Recognition of a TY-Chap domain by a helical minibinder

An exposed β-sheet poses a mixed chemical problem: a partner must cover its nonpolar side chains while accommodating the polar groups among them. The target here, a TY-Chap N-terminal domain-containing protein from Nocardia, presented such a surface, bordered by loops, acidic residues and a tryptophan.

Target sequence: MTDWDQFAEGLAQHLATLPTGAVVKIIESDESAEVPRYAQFLQSDTKLFAEVVGDDWLDEDKGAGEAGERLLAEAGWHQPDDAHSGNWWFDSAWPIDSAAYQRLASMVVTGLRDALRVTDLADFYYEAWNGNAGNRKLDLPLLGIPPLD

Starting binder, 70 residues: MTYKEVLEELEKAAAEAKSKLDLPFILFEAHARLEESEGYSAEYSLELREEAVREIRKAAKNRKFSKSSQ

All structures and binding outcomes were computed, and none was measured. The starting binder laid its second helix across the site, and each step mutated the working design, the best found up to that point. Target residues are labelled as such, and all others belong to the binder.

Step 1. The K20→Q + L21→I + K67→G variant was predicted to engage the target about as strongly as the starting design, which was retained. Q20 and I21 still lay against the target's E34–P36 loop, although the salt bridge to target E34 was gone. E29 gained one to target K25, possibly in compensation. Position 67 made no lasting contact.

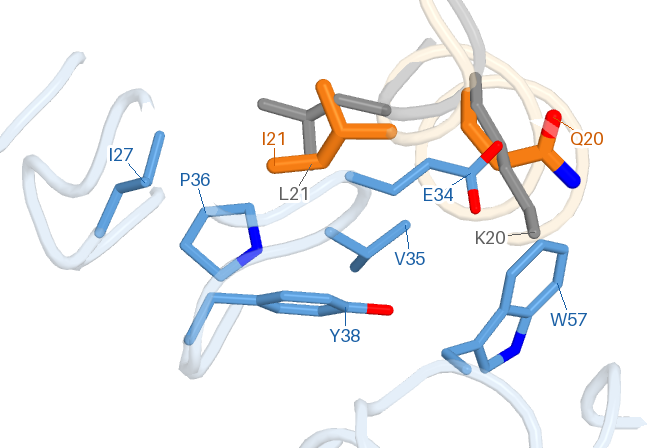
L21→I and K20→Q beside target E34, V35 and P36, with old side chains gray, new ones orange and target residues blue. Only one of the repeated predictions is pictured each time, with dashes for its possible hydrogen bonds; the description keeps to bonds found in a majority of the models.

Step 2. The computed consequence of P24→W + H31→L was weakened binding. P24 had rested on target Y38 and W57, and H31 had hydrogen-bonded to target H84. The variant could not be placed reliably, but tryptophan may have crowded the proline's site, and a leucine side chain cannot hydrogen-bond.

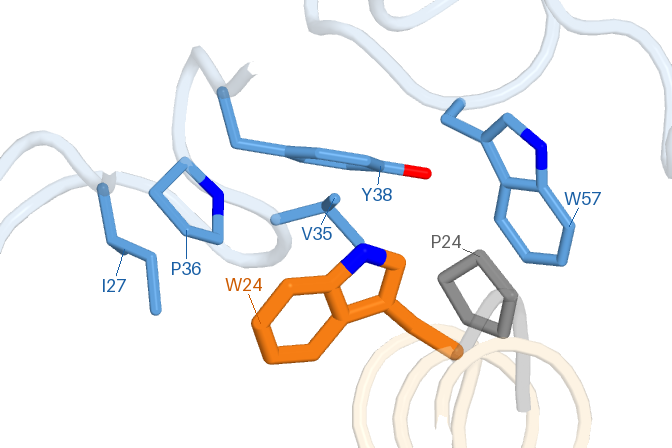
P24→W near target Y38 and W57.

Step 3. Per the model, F28→Y + E36→T + R63→Q probably impaired recognition, and no dependable complex emerged. F28 had covered the target's Q40, F41, L42, F49 and E51, where an added hydroxyl might be costly to bury. Threonine may also have been too short to reproduce E36's hydrogen bonds to target S44 and T46. R63 had been outside the interface.

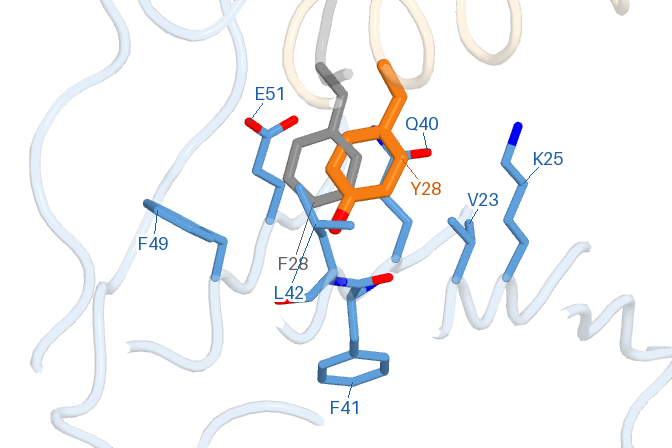
F28→Y among target Q40, L42, F49 and E51.

Step 4. Introducing L21→F + L27→K gave looser predicted binding and an uncertain geometry. L21 had touched target V35 and P36, and L27 target W57 and S85. Either a bulkier ring at the first site or a charge at the second could have been responsible.

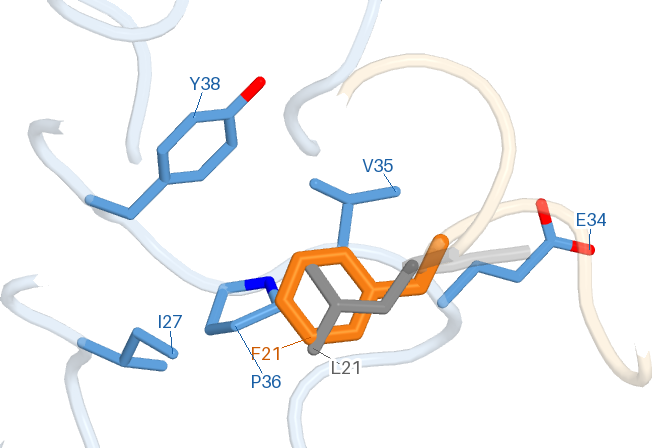
L21→F beside target V35 and P36.

Step 5. With H31→Y + L46→S + R49→W, the binder was expected to bind far more strongly, and this became the working design. Y31 preserved the histidine's contact with target F49 and hydrogen bond to target H84. In the third helix, where R49 had made no lasting contact, W49 lay against target A83 and hydrogen-bonded to its backbone, as an indole with its broad face and NH group can. E29 also paired with target K25, while position 46 stayed clear. The wider interface plausibly explained the gain, though no mutation was tested alone.

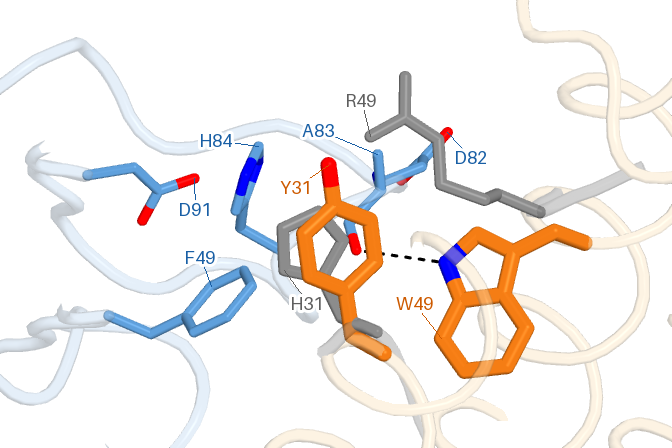
H31→Y and R49→W near target F49, A83 and H84.

Step 6. The F25→E + F28→Q + Y31→T variant was predicted to engage the target far less strongly than the working design and had no well-defined placement. Three aromatic rings were removed together, including that of F25, which had covered target K25, I27, Y38 and Q40. Smaller polar groups presumably covered the sheet poorly.

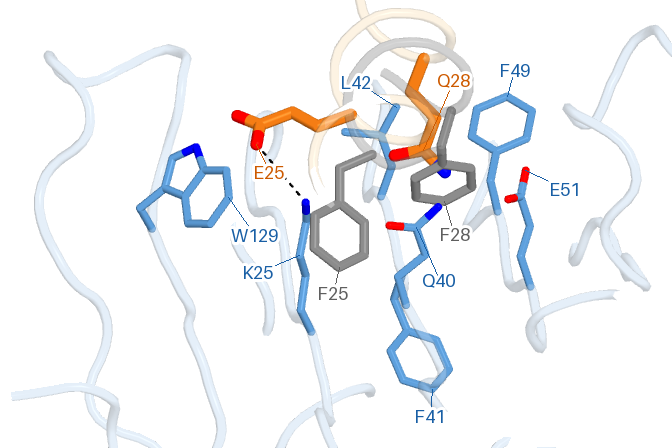
F28→Q and F25→E facing target K25, Q40, L42 and F49.

Step 7. The modelled result of Y31→W + E35→K + K61→Y was greatly weakened binding. W31 kept the hydrogen bond to target H84 but left target F49. K35 exchanged a salt bridge with target K47 for one with target D91, and Y61 gave up one with target D56. The new pairing apparently did not repay these losses.

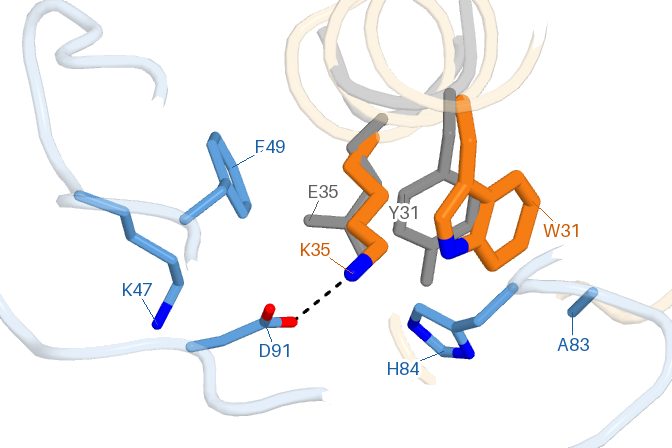
E35→K and Y31→W among target K47, F49, H84 and D91.

Step 8. According to the model, L21→I + R57→S probably impaired recognition. R57 had bridged target D56 and D82 while lying on target W57 and S85, whereas serine only grazed that tryptophan. The K61 salt bridge also disappeared, and I21 lacked leucine's contact with target Y38. Since isoleucine had been tolerated in step 1, losing the arginine was the likelier cause.

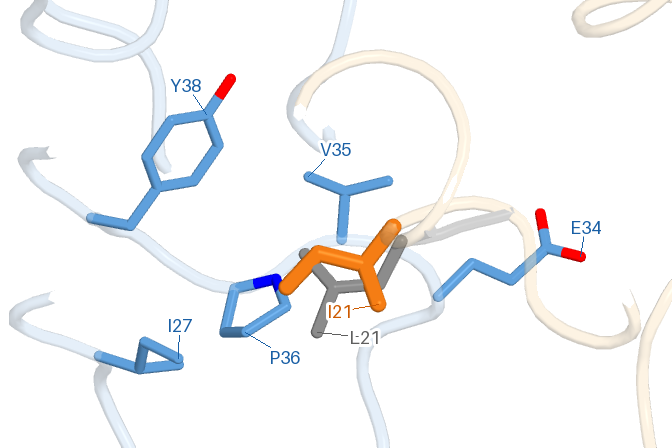
L21→I beside target V35, P36 and Y38.

Step 9. Introducing P24→V + F25→E + E35→Y led to much looser predicted binding. V24 retained the proline's partners, but E25 kept only target K25 of the ring's former neighbours and approached the like-charged target E127. Y35 lost hold of target K47 and F49. Both packing and charge matching seemed to suffer.

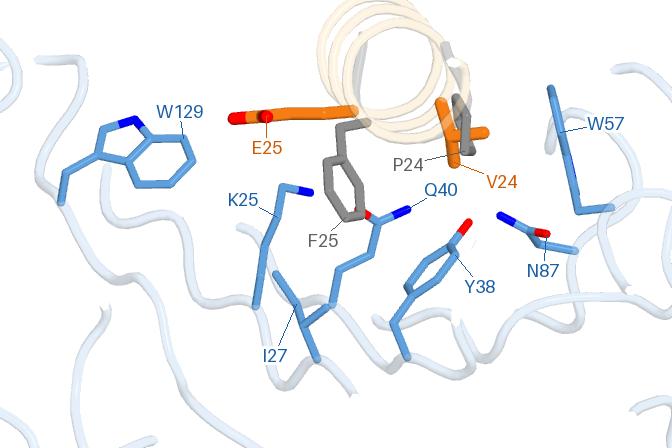
F25→E and P24→V near target K25, I27, Y38 and W57.

Step 10. Carrying Y44→E + N62→T, the binder was expected to bind more strongly, and both mutations joined the working design. Neither third-helix position touched the target consistently, before or after. E35 no longer sat close to the like-charged target D91, but the contacts otherwise left the gain unexplained.

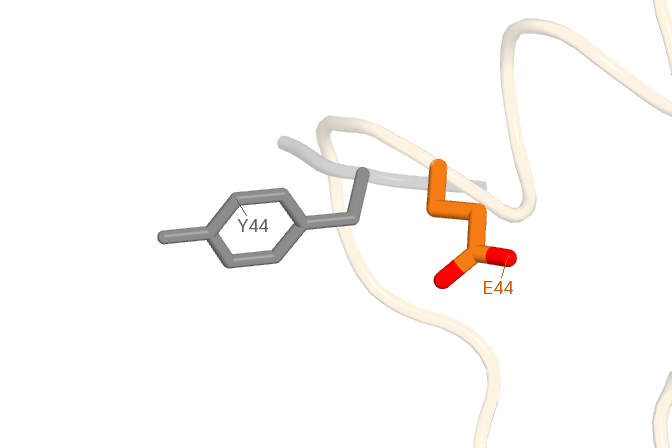
Y44→E, with no target residue near enough to draw.

Step 11. The F28→Q + Y31→W + E50→M variant engaged the target far less strongly in the model. Q28 hydrogen-bonded to target Q40 but abandoned target F41, L42, F49 and A50. W31 hydrogen-bonded to target H84, and M50 removed a negative charge beside target D82. These apparent benefits were probably outweighed by lost packing on the sheet and the broken E29 salt bridge.

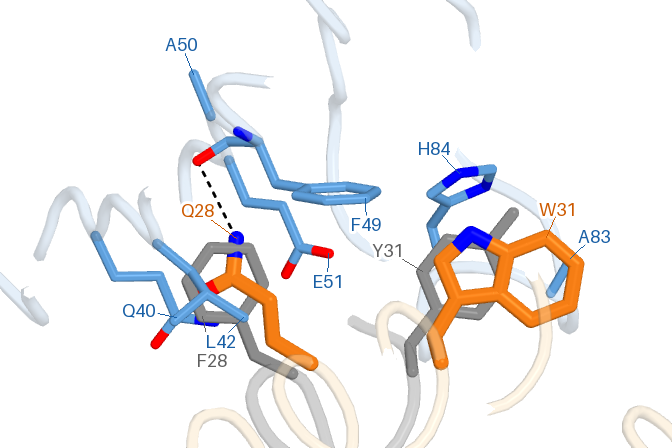
F28→Q and Y31→W among target Q40, L42, F49 and H84.

Step 12. The computed effect of S19→E + L27→P + E35→L was severely weakened binding, without a trustworthy structure. Proline may have distorted the second helix where L27 had met target W57 and S85, and L35 could not form a salt bridge with target K47. S19 had no stable partner.

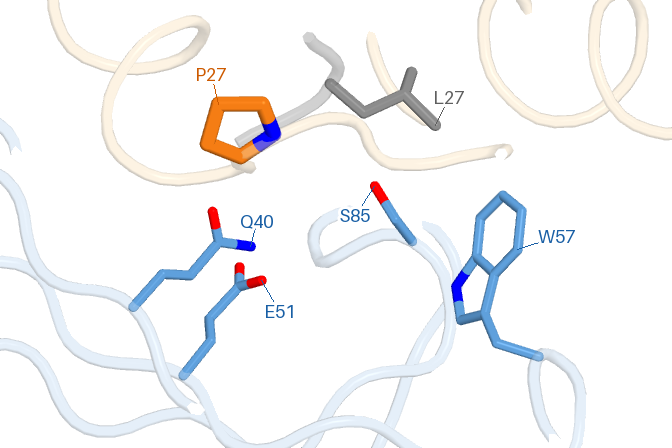
L27→P, superposed on the earlier design's pose, near target W57 and S85.

Step 13. Per the model, F25→S + E29→M + V53→D probably impaired recognition greatly. The binder's placement was uncertain, but the mutations removed the F25 ring and the carboxylate paired with target K25. They also put an acid where V53 had touched target S85, in a loop already bearing negative charge.

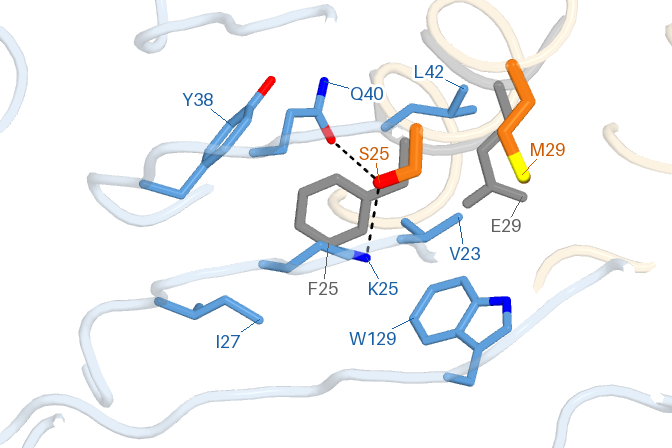
F25→S and E29→M facing target K25, I27, Y38 and L42.

Step 14. When D22→E + A59→E was introduced, predicted binding held about steady, and the working design stayed unchanged. Neither position made persistent contact in either form, consistent with tolerant sites outside the interface.

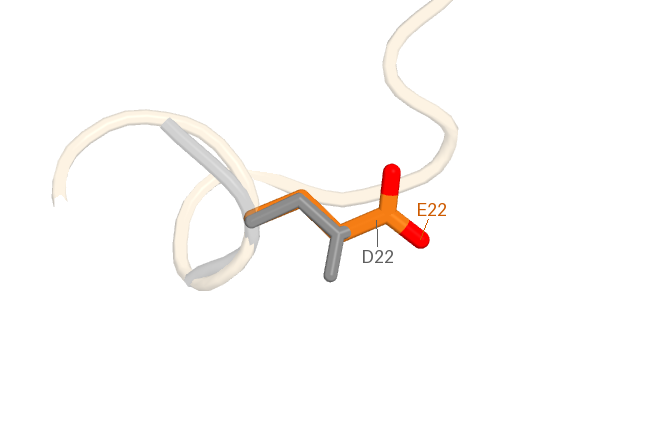
D22→E, with no target residue within drawing distance.

Step 15. With L21→I + E29→F + R54→K, the binder was expected to bind less strongly. K54 conserved the salt bridge to target D82. F29 touched target V23 and L42 but sacrificed the pairing with target K25, and I21 again fell short of target Y38. Either loss could have mattered.

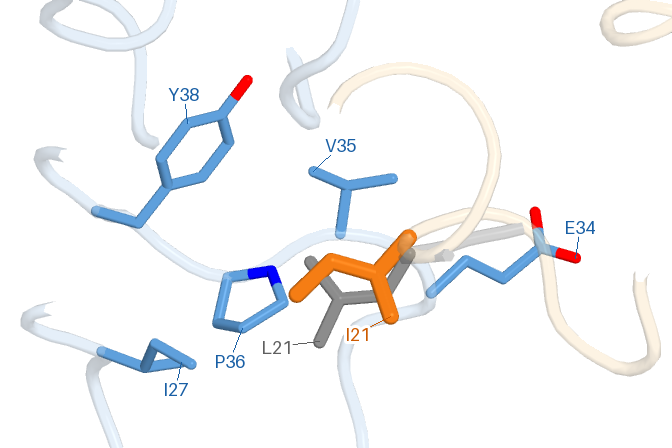
L21→I near target V35, P36 and Y38.

Step 16. The P24→L + F28→I + V53→T variant was predicted to engage the target far less strongly. I28 reached only target Q40 and E51, suggesting that hydrophobicity could not replace a ring's breadth. L24 added target V35, but L23 and L27 both left target W57, and T53 withdrew from target S85.

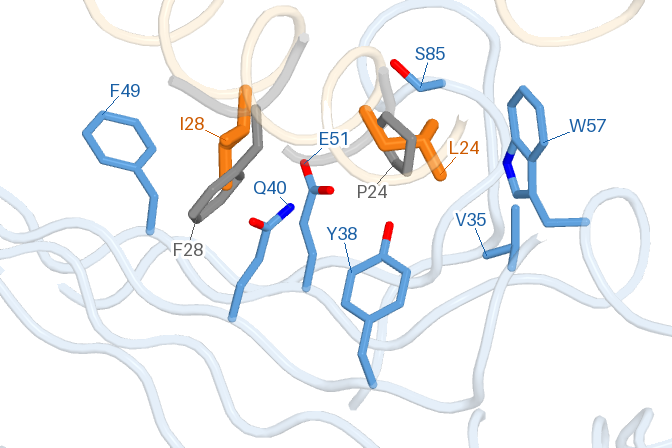
F28→I and P24→L among target Y38, Q40, F49 and W57.

Step 17. The computed consequence of F25→D + W49→F was much weaker binding, with no reliable arrangement of the complex. Aspartate probably suited the patch around target I27 and Y38 poorly, while phenylalanine lacked the NH that W49 had offered to the backbone of target A83.

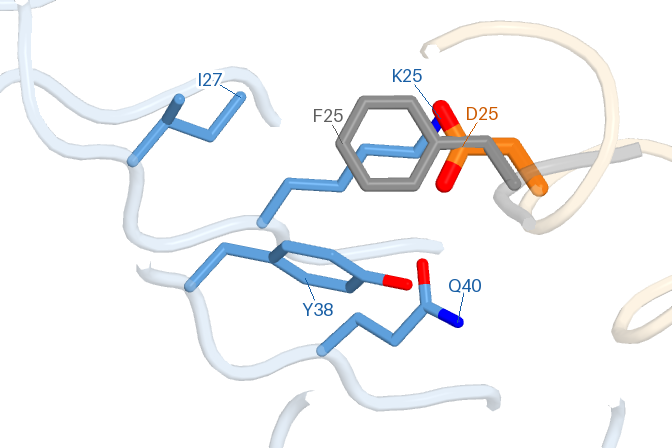
F25→D facing target K25, I27, Y38 and Q40.

Step 18. By the model's account, F25→D + A32→Y + E36→R probably impaired recognition severely, again leaving the geometry unresolved. Besides the loss of the F25 ring, tyrosine may have overfilled the space where A32 met target L42 and F49. Any attraction between R36 and target D45 was apparently insufficient to compensate.

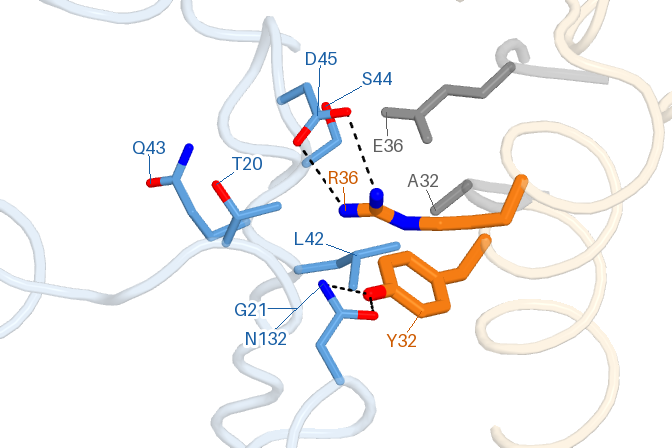
A32→Y and E36→R near target L42, S44 and D45.

The best design overall came from step 10 and carried H31→Y + Y44→E + L46→S + R49→W + N62→T. Its interface was modelled with confidence, and its predicted binding was far stronger than that of the starting binder.

Final sequence: MTYKEVLEELEKAAAEAKSKLDLPFILFEAYARLEESEGYSAEESSELWEEAVREIRKAAKTRKFSKSSQ

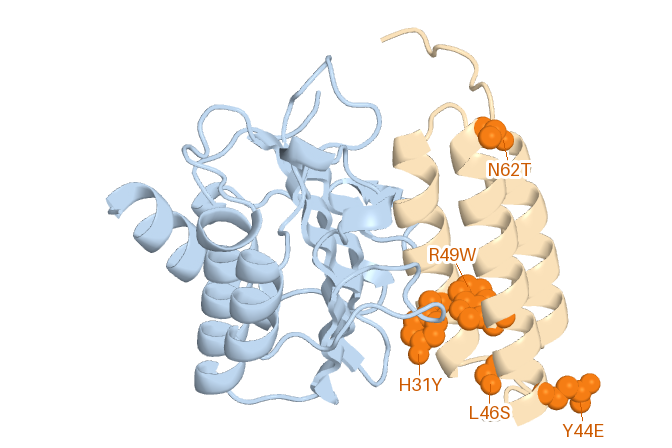
The final complex, with the target pale blue, the binder pale orange and side chains that differ from the start as orange spheres.

The predictions favored a helix covering the target's sheet with aromatic rings at 25 and 28, compact residues at 24 and 32, and leucines at 21, 23 and 27. The target's A83–H84 loop was best met by Y31 and W49, rings able both to pack and to donate hydrogen bonds. Around this core, the preferred charges were complementary: E29 and E35 opposite target K25 and K47, and R54, R57 and K61 opposite target D56 and D82. Because mutations always came in groups, these assignments remained inferences. On that evidence, the changes to avoid were small or polar replacements for the central rings, bulk at the compact positions, charge or proline at 27, and loss of the salt bridges at 29, 35 and 57.